Computed effects of nanobody mutations against a cyanovirin-N domain-containing protein from Eurotiales

Target, cyanovirin-N domain-containing protein: MSFHQSSEDIHIRQEDGSTMLLARVRNNAGQLIQRKIRLDDHIGNTDGWFIWGGNNFTRTARNIALEHTQYGPKLCADLEMRDGGSRGRQGVMLSDKIGNEDGHLRFLGP
Starting nanobody, numbered sequentially from its first residue: QVQLVESGGGLVQAEGSLRLSCLVSGDVPNIKSLGWYRQAPGKQREFVARIFSDGDLDYADSVRGRFTISKDNSKKTLYLQMGSLQPEDTAVYYCRLFSGNVYWGQGTQVTVSS

A model of the two together, with the target as the first chain:
């Protein structure tokens, strides 16, 4: 089950130059627990594309937002290319690599 | 309103040095980086160097070891110290500020003669 199907109040917040994912995450006992994970530890920007396994995407991003879709939360931003240009608005589905392990948000690896 | 004004360009002999300055005027909240780009005649604009707000530095491979980027927050000025200049460094050099918006300077010409 994708983390968004077992979590409530999923949102993002900027903290100290990083983007945090926050949610109330259901554990195996059925309890909802407030959790957060620093997305900049697991997501980067390679020449204007989001990349899992990178880091620090926030410092080269603008208009960072979370879109709630029928397939889960989508992280969206305008990412700076290395030459200073833009590829337009980019997105990455957070449930592709963020999971719920007994009420803990986990990065599942690239 | 935000303005970026470059200075320090000019004509210099190969192996020479120049120091570019970029004065940032106006209030810009949440600056994420300041940097230098350049454009040679007939070429696309290319990245030269930038300094992130956390102090990390990033250089293009073609200038690493020869150019040094720095800033003086009290003077609101970004610098590019250019050493061991070669004719291929000839370009218009632009200051760039990245935040919630992108701001460019007007550019300053650097010409390196052989």

The structures are predicted, and each effect on binding is likewise a computational judgement, drawn from how a structure prediction model rated the interface; nothing here is measured.

(1) The first variant, S99G, changes one residue in CDR3 of the starting nanobody, and its predicted affinity rises. Ser99 has only marginal contact with Arg62 of the target, and Gly99 has no more. The contacts therefore do not account for the gain; the greater flexibility of glycine may let the loop settle better, but this is an inference. S99G is carried forward, and the nanobody containing it becomes the parent sequence, the best design so far.

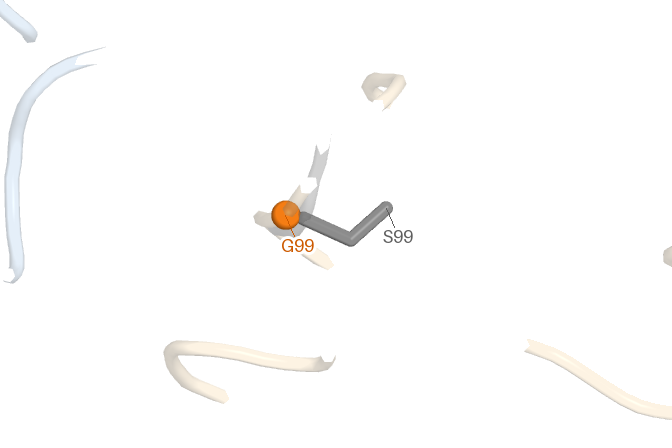
Close-up of S99G, with the old side chain in gray and the new one in orange; no target residue is close enough to be drawn. The close-ups each come from a single predicted structure, whose polar contacts are dashed; the discussion ignores those that don't recur across predictions.

(2) The variant F98N replaces an aromatic CDR3 residue with a polar one, and predicted affinity falls sharply. In the parent sequence, binder Phe98 packs against Thr60, Ala61, Arg62 and Glu80 of the target. Asn98 is not given a reliable position. A likely reason is that asparagine is too small and too polar to replace the broad hydrophobic contact of the phenylalanine ring. The parent sequence is unchanged.

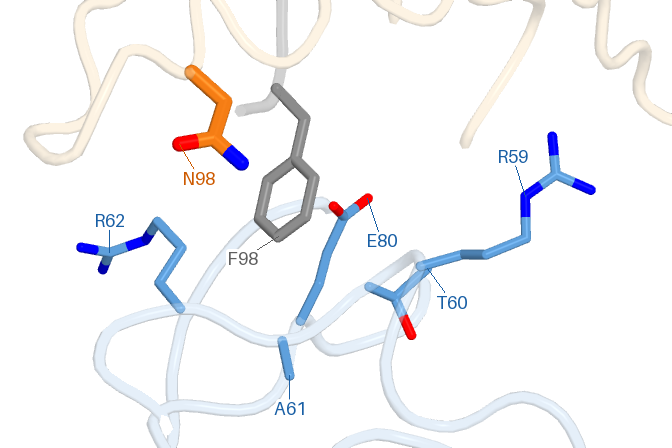
Close-up of F98N with target residues Arg59, Thr60, Ala61, Arg62 and Glu80.

(3) K32R/F52M pairs a mutation in CDR1 with one in CDR2, and the computed result is a steep fall in affinity. The side chain of Lys32 hydrogen-bonds to the target backbone at Thr58 and Ala61 and packs on Arg59, while Phe52 packs on Arg59 and Thr60. Neither new residue is placed with confidence. Arginine keeps the positive charge of lysine and methionine stays hydrophobic, so broad chemical similarity is evidently not enough here, but the pair does not show which mutation does the harm. Neither is kept.

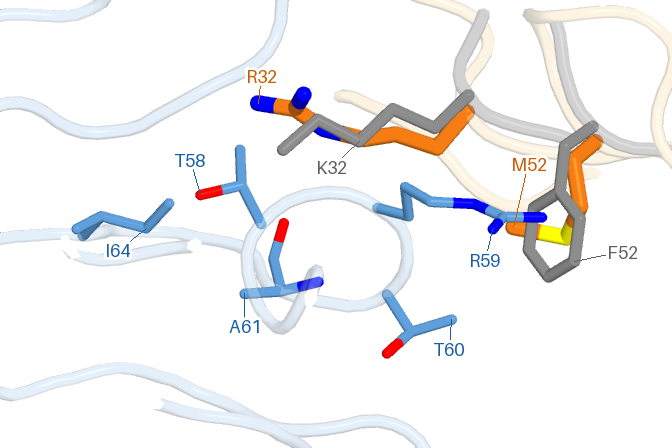
Close-up of K32R/F52M with target residues Thr58, Arg59, Thr60, Ala61 and Ile64.

(4) G99S/N101R restores the original serine at CDR3 position 99 and adds an arginine two residues along; predicted affinity drops a long way. Ser99 has no lasting target contact, and Arg101, like Asn101 before it, only grazes target Arg62. Binder Arg96 also stops packing on Gly84. Serine at 99 is already predicted to be weaker than glycine, but by less than this, so N101R probably adds to the loss, perhaps because it brings a positive charge near Arg62. The parent sequence stands.

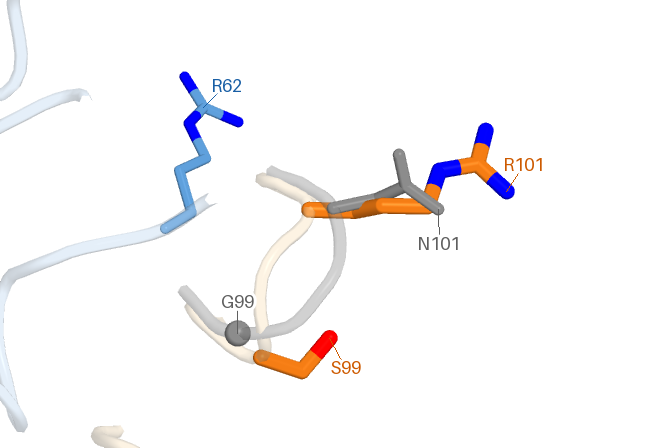
Close-up of G99S/N101R with target residue Arg62.

(5) In G99T, threonine takes the place of the CDR3 glycine, and the model predicts much weaker binding. The slight contact between Gly99 and target Arg62 disappears, which is too small a change to explain the result by itself. Threonine is bulkier and less flexible than glycine, so the loop may no longer adopt its preferred shape. Gly99 remains in the parent sequence.

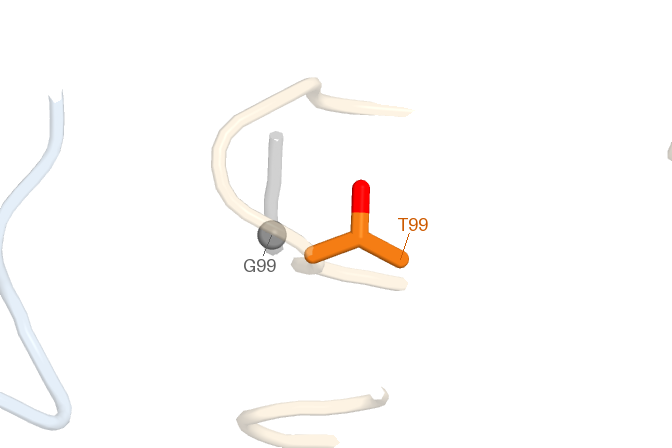
Close-up of G99T; no target residue is close enough to be drawn.

(6) The variant K32N/D54Y alters CDR1 and CDR2 together, and predicted affinity falls sharply. Lys32 loses its side-chain hydrogen bonds to the backbone of Thr58 and Ala61 and its packing on Arg59; Asp54 loses a salt bridge with the same arginine. Neither Asn32 nor Tyr54 has a dependable modelled position. Asparagine is shorter than lysine and uncharged, and tyrosine cannot supply the negative charge of aspartate, but the two effects cannot be separated. Both mutations are dropped.

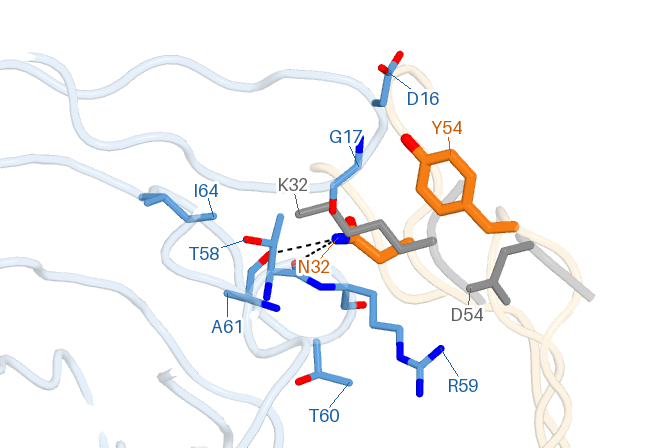
Close-up of K32N/D54Y with target residues Asp16, Gly17, Thr58, Arg59, Thr60, Ala61 and Ile64.

(7) K32S tests CDR1 position 32 alone, and again a large fall in affinity is predicted. Ser32 retains only a faint contact with target Arg59, without the hydrogen bonds that the lysine side chain makes to the backbone of Thr58 and Ala61. The simplest inference is that serine is too short to do the work of lysine. The parent sequence keeps Lys32.

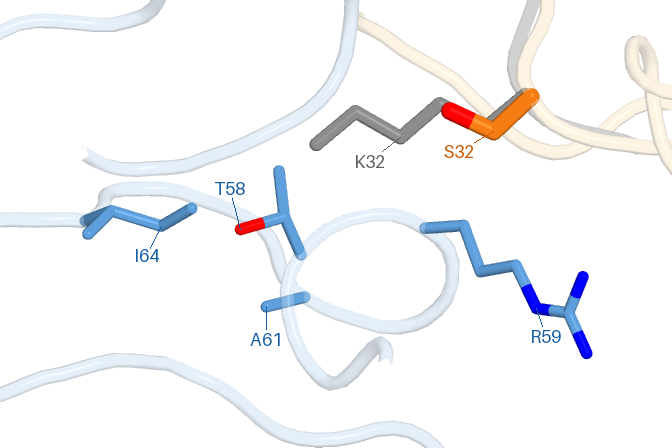
Close-up of K32S with target residues Thr58, Arg59, Ala61 and Ile64.

(8) F52W/R96H changes one residue in CDR2 and one in CDR3, and predicted affinity falls, though less steeply than in the preceding variant. Trp52 still packs on Arg59 but no longer on Thr60. Arg96 packs on Glu80 and Gly84, forms a salt bridge with Glu80 and hydrogen-bonds to the backbone of Gly84; His96 only brushes those two residues. New contacts appear elsewhere, including a hydrogen bond from the side chain of binder Arg45 to the backbone of Asp83, yet they do not make up the difference. Packing by Lys32 on Arg59 and by Phe47 on Arg82 is lost. The share of each mutation is unknown, and the parent sequence is retained.

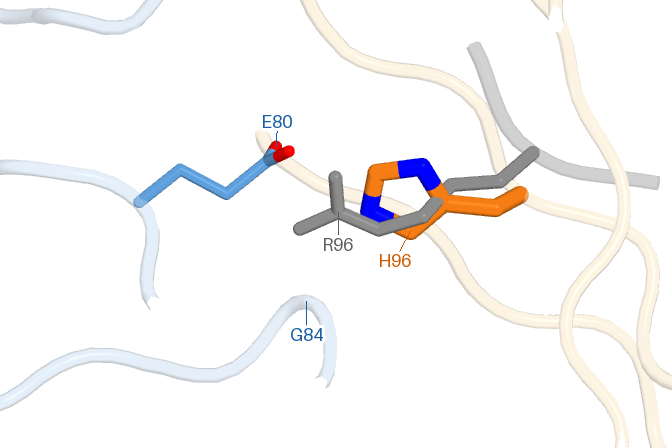
Close-up of R96H, one of the two mutations in this variant, with target residues Glu80 and Gly84.

(9) With R96Q/G100Q, both in CDR3, predicted affinity rises. Gln96 gives up the salt bridge and the Gly84 contacts of Arg96 but hydrogen-bonds to Glu80. Gln100 keeps the backbone hydrogen bond to Arg62 that Gly100 makes. Framework contacts also appear: Gln44 hydrogen-bonds to Asp83, the Arg45 side chain bonds to the backbone of Asp83, and Trp104 packs on Gly84. These additions may outweigh the lost charge pair, especially as binder Arg50 still forms a salt bridge with Glu80. The gain belongs to the pair, and both mutations enter the parent sequence.

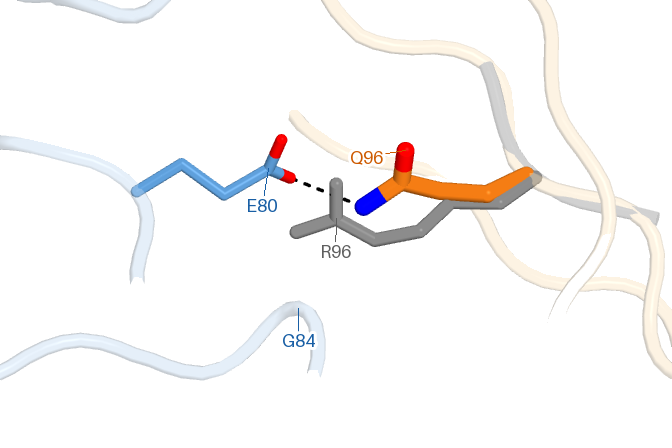
Close-up of R96Q, one of the two mutations in this variant, with target residues Glu80 and Gly84.

(10) R50S/F52N, two mutations in CDR2, brings a sharp fall in predicted affinity. Arg50 forms a salt bridge with Glu80 while lying close to the like-charged Arg82, and Phe52 packs on Arg59 and Thr60. Neither Ser50 nor Asn52 is confidently placed. The variant removes a positive charge and an aromatic ring at once, and either loss could plausibly weaken the interface. The parent sequence does not change.

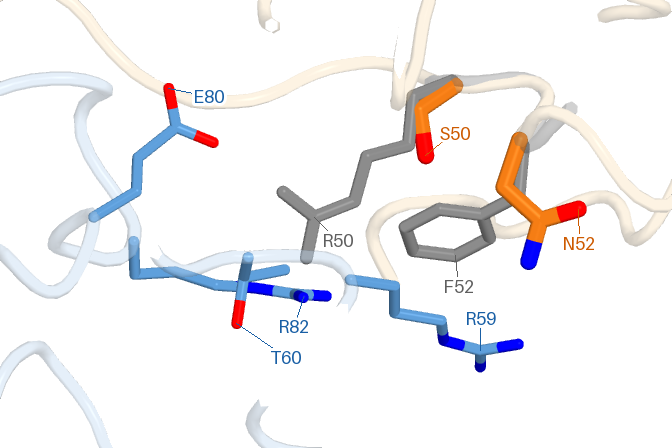
Close-up of R50S/F52N, with the variant laid onto the earlier pose, and target residues Arg59, Thr60, Glu80 and Arg82.

(11) D56S/F98L combines a CDR2 mutation with one in CDR3, and computed affinity is far lower. Ser56 replaces the salt bridge from Asp56 to Arg59 with a hydrogen bond. Leu98 still packs on Thr60 and Arg62 but not on Ala61 or Glu80, and Lys32 no longer packs on Arg59. A neutral serine and a smaller, non-aromatic leucine both plausibly give weaker contacts, though their contributions are not resolved. Asp56 and Phe98 stay.

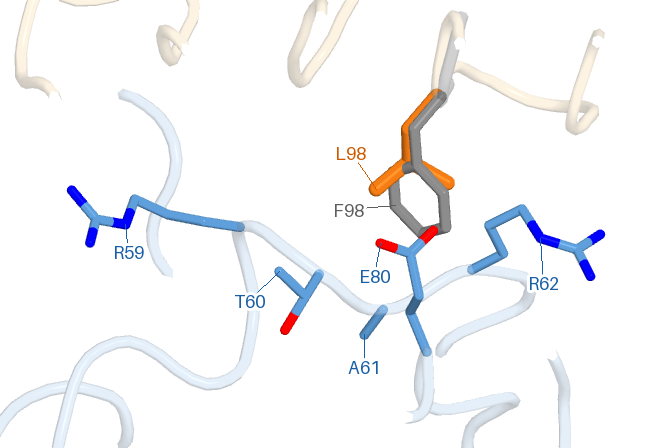
Close-up of F98L, one of the two mutations in this variant, with target residues Arg59, Thr60, Ala61, Arg62 and Glu80.

(12) The CDR2 variant F52L/Y59M also shows a large predicted loss of affinity. Phe52 packs on Arg59 and Thr60, whereas Tyr59 has only slight contact with Arg82 in this parent sequence. Neither Leu52 nor Met59 settles into a trustworthy position. Since Phe52 has the larger contact, losing its ring may matter more, but the pair cannot prove it. Neither mutation is carried forward.

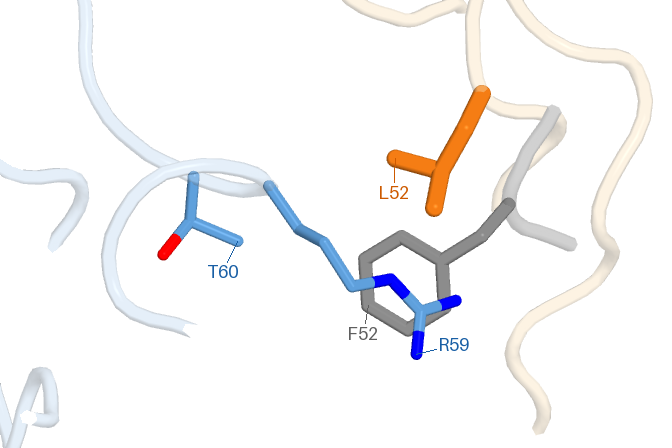
Close-up of F52L, one of the two mutations in this variant, with target residues Arg59 and Thr60.

(13) D54S/D58S takes two acidic residues out of CDR2, and predicted affinity falls, by less than in the preceding variant. Asp54 has little contact with Arg59 in this parent sequence, and Ser54 gains a hydrogen bond to it. Asp58, by contrast, forms a salt bridge with Arg82, and Ser58 makes no stable contact. Phe47 also stops packing on Arg82, and Lys32 on Arg59. The missing negative charge opposite Arg82 is a reasonable explanation, but D58S is not tested alone. Both aspartates remain.

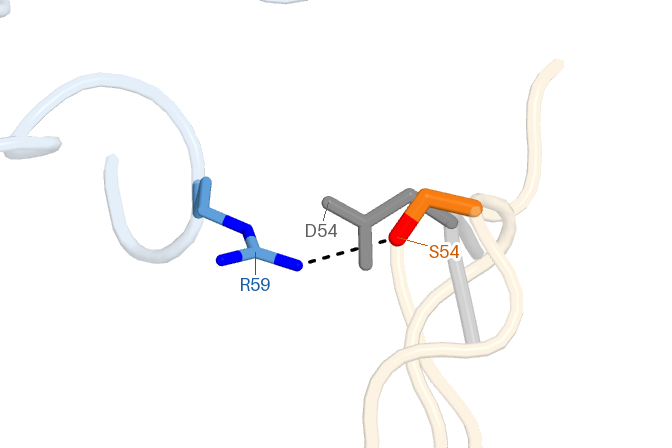
Close-up of D54S, one of the two mutations in this variant, with target residue Arg59.

(14) F98I, a single mutation in CDR3, produces a steep drop in predicted affinity. Phe98 packs on Thr60, Ala61, Arg62 and Glu80; Ile98 has no well-defined modelled position. Isoleucine is hydrophobic but lacks the flat aromatic ring, so hydrophobicity alone does not appear to satisfy this site. Phe98 is kept.

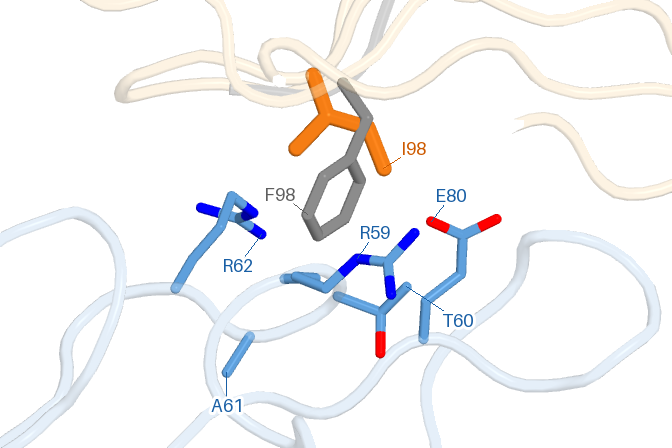
Close-up of F98I with target residues Arg59, Thr60, Ala61, Arg62 and Glu80.

(15) F52V/V102L modifies CDR2 and CDR3, and predicted affinity again falls sharply. Phe52 loses its packing on Arg59 and Thr60, and Val102 its packing on Arg62, as neither replacement is confidently located. Valine is much smaller than phenylalanine, which may leave the CDR2 contact unfilled; the effect of V102L cannot be judged separately. The parent sequence is unaltered.

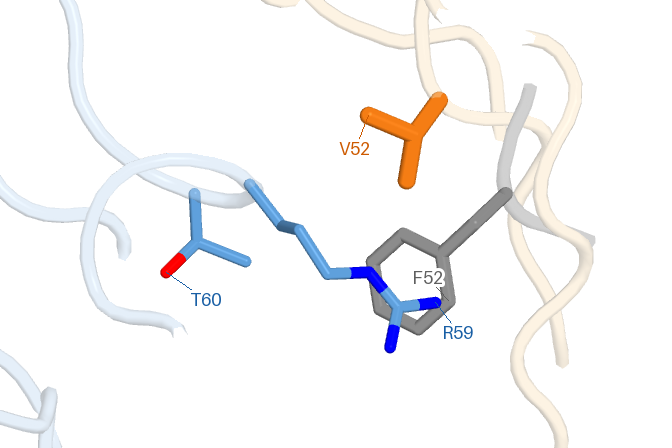
Close-up of F52V, one of the two mutations in this variant, with target residues Arg59 and Thr60.

(16) R50S examines the CDR2 arginine by itself, and predicted affinity falls. The nanobody takes up a different pose, in which Ser50 only skims His104 of the target instead of Arg50 pairing with Glu80. Serine cannot form that salt bridge, and its loss may help to destabilize the original pose. Arg50 stays in the parent sequence.

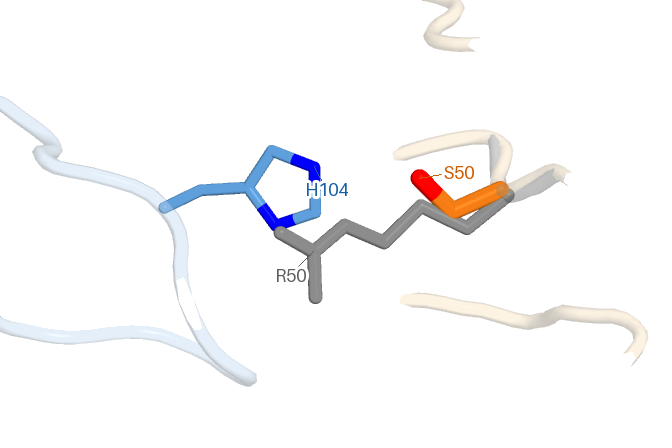
Close-up of R50S, with the old binder laid onto the new pose, and target residue His104.

The best design overall carries S99G, R96Q and G100Q. Its predicted affinity is higher than that of the starting nanobody, and its modelled interface is held with moderate confidence.

Final nanobody: QVQLVESGGGLVQAEGSLRLSCLVSGDVPNIKSLGWYRQAPGKQREFVARIFSDGDLDYADSVRGRFTISKDNSKKTLYLQMGSLQPEDTAVYYCQLFGQNVYWGQGTQVTVSS

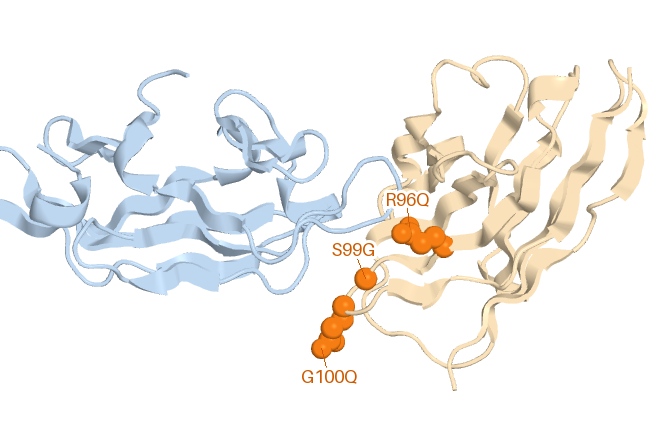
The whole final complex, with the target in pale blue, the binder in pale orange and the side chains that differ from the start shown as orange spheres.

What this target wants from a binder, as far as the predictions go, is an aromatic anchor surrounded by matched charges. They favor phenylalanine at binder position 98, against Thr60 to Arg62 and Glu80 of the target: asparagine and isoleucine each fail alone, and leucine does so alongside D56S. Phe52 also appears important beside Arg59 and Thr60, although every replacement there is tested with a second mutation. Lysine is favored at position 32, where a long, positively charged side chain reaches the target backbone; serine alone is much worse, and arginine and asparagine do poorly in pairs.

The target's Arg59 and Arg82 call for acidic partners, with Asp56 and Asp58 the likeliest contributors, though neither is isolated. Arg50 is favored opposite Glu80. Position 96 seems not to need a positive charge, since glutamine is accepted there together with G100Q. At position 99, glycine is predicted to be better than serine or threonine. The predictions advise against shrinking the aromatic contacts, removing Arg50 or adding bulk at position 99, and they give reason for caution about a new positive charge near Arg62.